A helical minibinder for a type III secretion protein

Our target was a type III secretion protein from Hyphomicrobiales, possibly just one domain of it.

Target sequence: MRDFSQIVALRQRRLDRMVKAESAEKAAVAQADQACEAAQKAIDDYLEETRTLEIDLLTALLNKRVSVNDLLAVEETLEKTKQKAQELADRREACRTRLAEARERARIVRRERVRSALKLNKSEHIESHLLDERRKAETRAEDAALDEFSEQMAARACGGGGHDT

We began with an 80-residue binder built around two helices: DDDDKEKFLEAYADELKSLIILQKQKEKLLKNIKKRNKDDDDDEEDKEAIKHLEKLAKRRIKETKKLAEKLKKKIEEAAD

Predicted starting complex, target first:
């Protein structure tokens, strides 16, 4: 009734909150996506930098007299390279997990925003209908008042000049 | 979504391609190590070091094969 515009206003405020929440979640997804891209680039760059390291180290041993200390040093270097690559891969997987979680939260909030928008749209349609019915009633009242006024004016003219020729 | 899945598969396929190339390079290196290991002109101490080098190269090749197989499985799982 007279409180229906308050319902529309309430639903507008809820939609505004959901739009803001969705924007925040989209920003969180973008940040998580950038972190995933940075993690992927880090492992790609490291693998490219070390792609030939093992071949070069072992080839160098073939070209000279080889000692046990030389082998131990090469093996230590290769183990450290392997450990670093694993660390970067673990960071990449952690970033991928965080991205998937951010996307799920964003999907949930988007669904809430869509639902809020549909509820507001339905309320706005009802409000528009109610305002239109009010305008039709006001127009009928104005027409009735004009008809009554015209009858009064005709009665005055008829009563005051009814036998003039 | 489908675009993210395709990007993921492309990255894994590129990584697998790089591992296969590296494996071929390591197998060529192993051939050279085996050739030197057959050289009778090396002294006894050098021969022992080259035997250890061959063993190390074989181990590294096996590790690269394991990584490639693991990555193949990830690609197959993602494609399903």
């Amino acid at each position: 009734m007279r409180d229906f515009s308050q319902i529309v206003a309430l639903r507008q405020r809820r939609l505004d909150r959901m739009v803001k929440a969705e924007s925040a979640e989209k920003a969180a997804v973008a940040q998580a996506d950038q972190a995933c891209e940075a993690a992927q680039k880090a492992i790609d760059d490291y693998l490219e930098e070390t792609r030939t390291l093992e071949i070069d180290l072992l080839t160098a041993l073939l070209n000279k007299r080889v000692s046990v200390n030389d082998l131990l040093a090469v093996e230590e270097t290769l183990e450290k390279t392997k450990q670093k690559a694993q660390e970067l891969a673990d960071r990449r997987e952690a970033c991928r997990t965080r991205l998937a979680e951010a996307r799920e939260r964003a999907r949930i909030v988007r669904r809430e925003r869509v639902r809020s928008a549909l509820k507001l749209n339905k309320s706005e349609h009802i409000e528009s209908h109610l305002l239109d019915e009010r305008r039709k009633a006001e127009t009928r009242a104005e027409d009735a008042a004009l008809d009554e006024f015209s009858e009064q004016m005709a009665a005055r003219a008829c009563g005051g000049g009814g036998h003039d020729t | 979504d489908d675009d993210d899945k395709e990007k993921f598969l492309e990255a894994y396929a590129d990584e697998l391609k790089s591992l296969i190339i590296l494996q071929k390079q390591k197998e060529k290196l192993l051939k050279n190590i085996k050739k030197r290991n057959k050289d009778d002109d090396d002294d006894e101490e050098d021969k022992e070091a080259i035997k250890h080098l061959e063993k190390l190269a074989k181990r590294r090749i096996k590790e690269t094969k394991k990584l490639a197989e693991k990555l193949k499985k990830k690609i197959e799982e993602a494609a399903d």

The site on the target was long and mostly helical. One end was rich in charges, including E37, R92, R96 and R103. The other offered a hydrophobic stretch, with I55, L58, L61, L62 and L71, beside a loop running from K64 to V66.

Every structure and every effect on binding here was computed, not measured. At each step, changes were made to the best binder so far, which we call the reference, and judged against it.

1. Variant D1N was predicted to be strongly affinity-lowering. The binder's D1 lay in the loop at the start of the chain and made no steady contact, yet with its charge removed, the model could no longer place the binder reliably. The contacts did not explain this, and we kept the starting design.

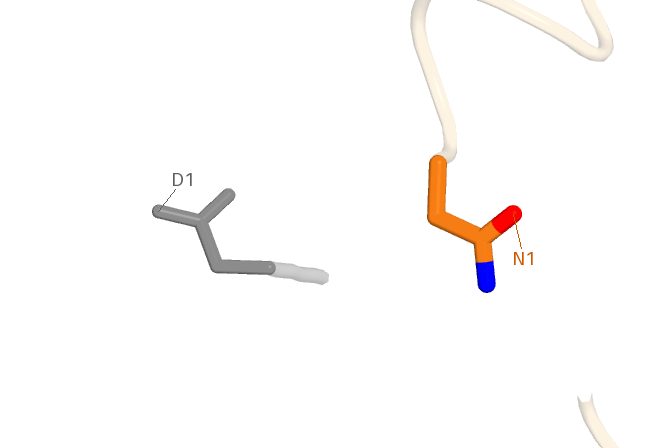
D1N, with no target residue near enough to draw; close-ups show old side chains in gray, new ones in orange and target residues in blue. Throughout, dashed lines are the polar contacts of just the one model drawn; the description keeps to bonds found in a majority of the models.

2. With E15Y and I50R, the binder was expected to bind much less tightly. E15, on helix 1, had formed a salt bridge with the target's R92, while I50, on helix 2, only grazed the target's V66. No convincing complex emerged. Losing the bridge may have mattered, but so may the new charge beside a hydrophobic residue. Both changes were dropped.

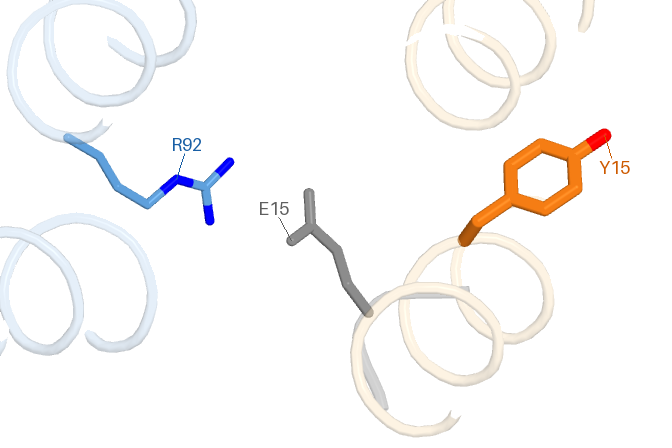
E15Y beside the target's R92.

3. Per the model, L29V with E63A probably impaired recognition severely. L29, on helix 1, had rested against the target's L58, and E63, on helix 2, had paired with the target's K82. Valine has less reach than leucine and alanine has no charge, so either could have left the binding mode uncertain. Neither was kept.

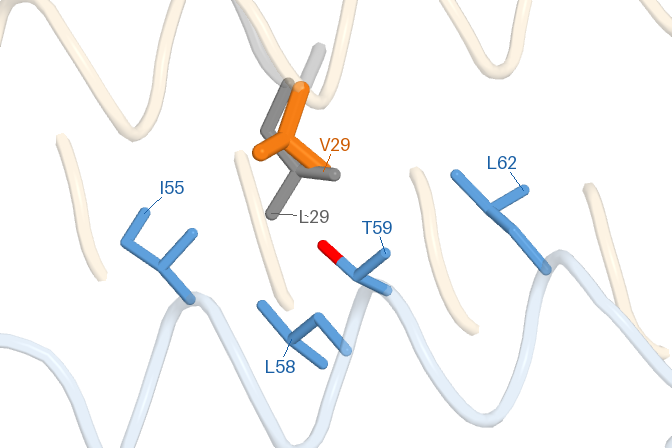
L29V near the target's I55, L58, T59 and L62.

4. A11D in the binder was expected to leave affinity about the same. On helix 1, A11 had made no steady contact, whereas aspartate touched the target's Q40 and formed a salt bridge with its R96. Meanwhile, the binder's R60 lost its packing on the target's L78. An extra bridge was evidently no guarantee of improvement, and the reference stood.

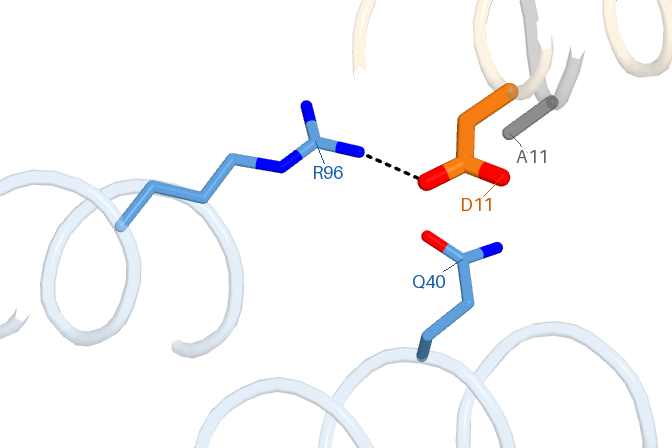
A11D with the target's Q40 and R96.

5. Variant L29I was predicted to be roughly affinity-preserving. Isoleucine kept the contact with the target's L58 and added I55, and the binder's L22 and N32 gained packing too. Farther along helix 1, however, F8 lost its packing on the target's R96, Y12 its hydrogen bond to R96, and E15 its bridge to R92. The gains and losses may have cancelled, and we retained leucine.

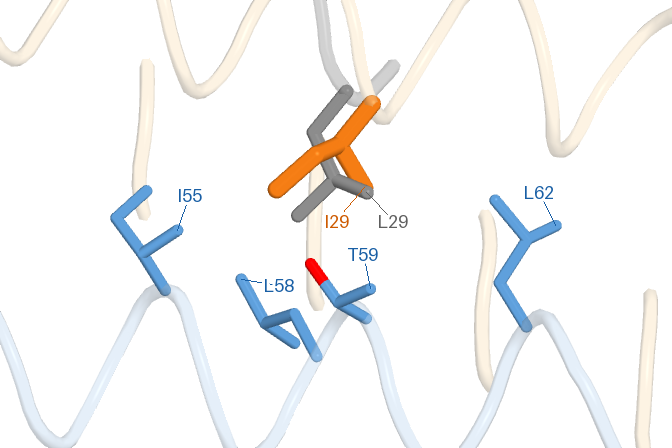
L29I among the target's I55, L58, T59 and L62.

6. With I33H and E45D, binding was expected to be far weaker. I33, on helix 1, had lain against the target's L62, and E45, on helix 2, had bridged to the target's R65. The variant had no dependable docking position. A polar ring facing leucine and a shorter acid reaching for arginine were both plausible causes, and the pair was discarded.

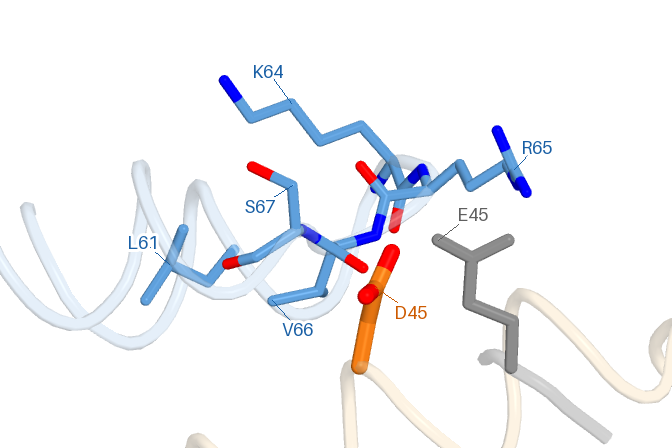
E45D near the target's K64, R65 and V66.

7. Per the model, D46E with R60F probably did serious harm to recognition. Both positions lay on helix 2. D46 had hydrogen-bonded to the backbone of the target's V66, an interaction sensitive to side-chain length. R60 had packed against the target's E54 and L78 while bridging to E54, and phenylalanine cannot supply that charge. Without a trustworthy complex we could not apportion blame, and kept neither.

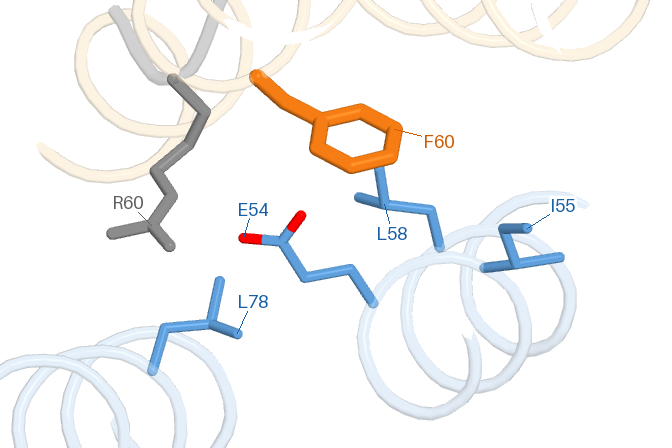
R60F with the target's E54, I55, L58 and L78.

8. I33T and L53F in the binder were expected to lower affinity sharply. I33 had covered the target's L62, and L53, on helix 2, had nestled among the target's L61, L62 and L71. The model found no firm placement. Threonine may have been too small and polar, or phenylalanine too bulky, for this leucine patch. The reference was unchanged.

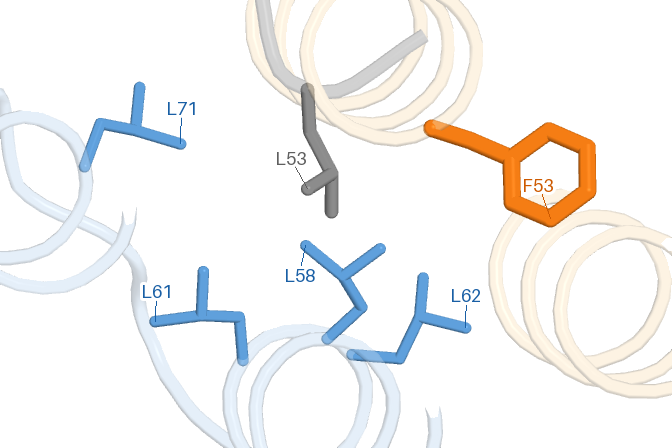
L53F facing the target's L58, L61, L62 and L71.

9. The variant carrying E45V and E63N was predicted to be strongly affinity-lowering. These helix 2 glutamates had paired with the target's R65 and K82, respectively. With both charges gone, the binder's position became uncertain, which suggested that at least one was useful. Both glutamates stayed.

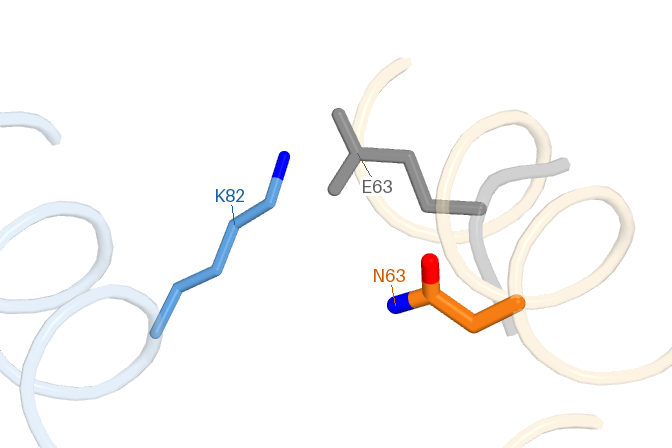
E63N beside the target's K82.

10. With I33V alone, the binder was expected to bind much less tightly, and we kept isoleucine. Valine is still hydrophobic and just one carbon smaller, yet the model lost confidence in the complex. We inferred that isoleucine's full shape mattered against the target's L62, which also fitted the histidine and threonine variants.

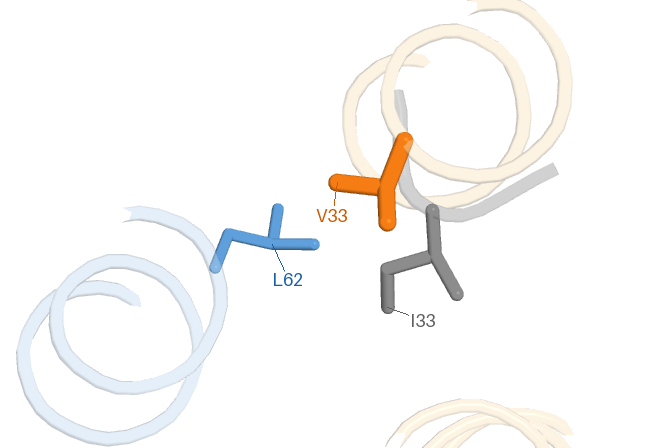
I33V opposite the target's L62.

11. Per the model, K7R probably enhanced recognition greatly. On helix 1, lysine had bridged to the target's E37, and arginine engaged both E37 and D33. Its broad guanidinium group can span neighbouring acids, a likely reason for the gain. The binder's D1 also picked up packing and a salt bridge with the target's R103. Like charges drew close, R7 to the target's R103 and the binder's E15 to the target's D44, but were apparently tolerated. This variant became the reference.

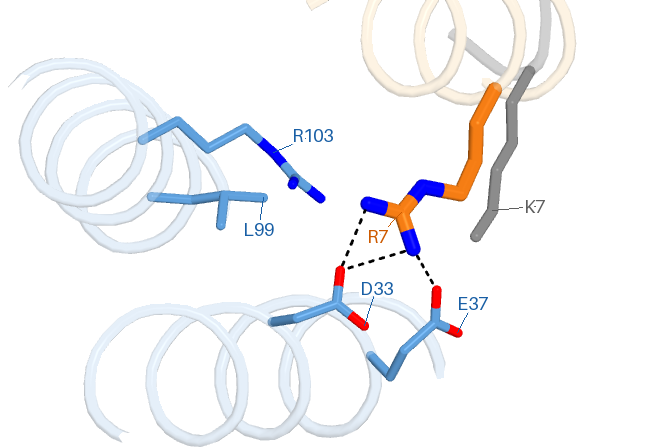
K7R with the target's D33, E37, L99 and R103.

12. E15A and L29H in the binder were expected to lower affinity substantially. Alanine removed a charge close to the target's D44, but also the bridge to its R92. Histidine put a polar ring where leucine had met the target's L58. No reliable binding mode remained, either change could have been responsible, and neither was carried forward.

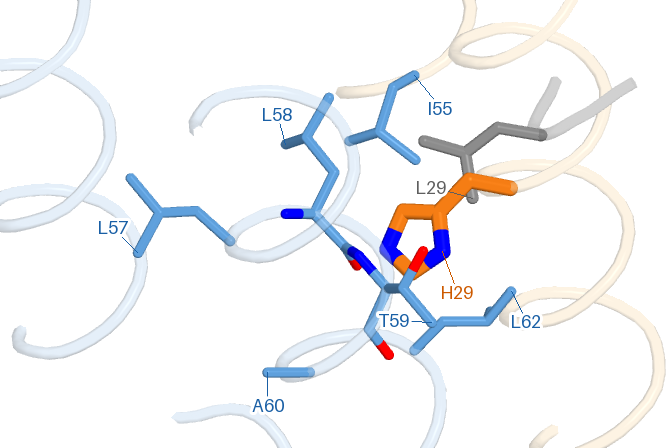
L29H near the target's I55, L58, T59 and L62.

13. The variant carrying Y12D and S18G, both on helix 1, was predicted to be affinity-enhancing. Y12 had hydrogen-bonded to the target's E93 and R96 and leaned on R96; aspartate exchanged all that for a salt bridge with R96. Position 18 made no steady contact before or after. The binder's A11 and E15 now packed on the target's Q40 and L47, and E15 was clear of D44, although the binder's K74 approached the like-charged target R92. Smaller side chains may have let the helix settle closer, but neither change was tested alone. Both entered the reference.

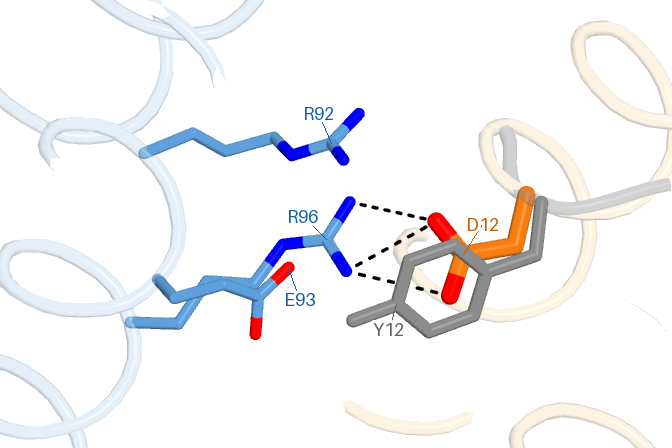
Y12D with the target's R92, E93 and R96.

14. With D43E and I50F, the binder was expected to bind about as tightly. In the binder's connecting loop, D43 had bridged to the target's R65. Glutamate only brushed that arginine, and the binder's D46 took up the bridge. On helix 2, phenylalanine reached the target's L62, where I50 had made no steady contact, while the binder's R36 lost its hydrogen bond to the target's K64 backbone. It looked like an even trade, and we adopted neither change.

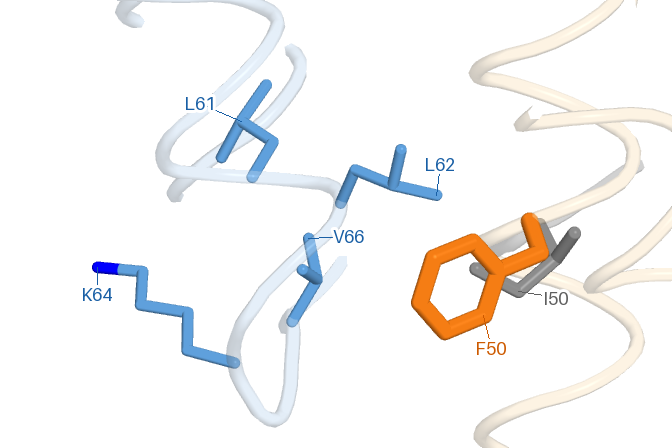
I50F near the target's L61, L62, K64 and V66.

15. Per the model, D1G probably left recognition largely intact. Glycine gave up the packing and salt bridge with the target's R103, while the binder's D43 gained packing on the target's R65. The terminal bridge thus seemed dispensable in this reference, leaving the earlier D1N result unexplained. We kept aspartate.

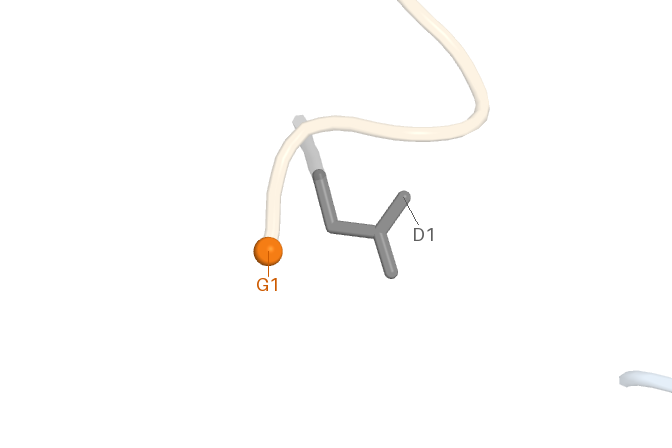
D1G, with no target residue near enough to draw.

The best design came from step 13 and carried K7R, Y12D and S18G. It had a confidently modelled interface and was predicted to bind far better than the start.

Final sequence: DDDDKERFLEADADELKGLIILQKQKEKLLKNIKKRNKDDDDDEEDKEAIKHLEKLAKRRIKETKKLAEKLKKKIEEAAD

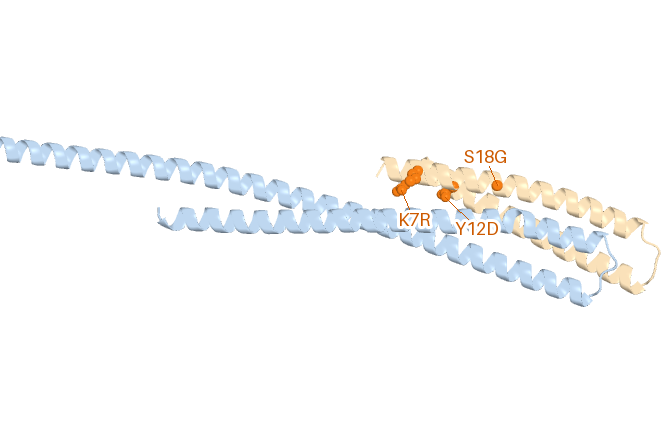
The final complex, with the target in pale blue, the binder in pale orange and side chains that differ from the start as orange spheres.

So what did this target want? At the charged end, the predictions favored complementary charges on the binder's helix 1, above all arginine at position 7 for the target's D33 and E37. Acids at binder positions 4, 12 and 15 met the target's R103, R96 and R92, although D12 was only ever tested alongside G18.

On the hydrophobic stretch, they favored full-sized aliphatic side chains on the binder: leucine or isoleucine at 29 against the target's L58, isoleucine at 33 against L62 and, less certainly, leucine at 53 against L61 and L71. Around these, the binder's R36 held the target's backbone at L62 and K64, and its D43, R60 and E63 paired with the target's R65, E54 and K82.

The predictions argued against shrinking binder position 33 and, on the evidence of paired changes only, against small or polar residues at 29 and 33 or stripping the charges from 15, 45, 60 and 63. Nor did they reward every added contact, since gains in one spot often came with losses in another.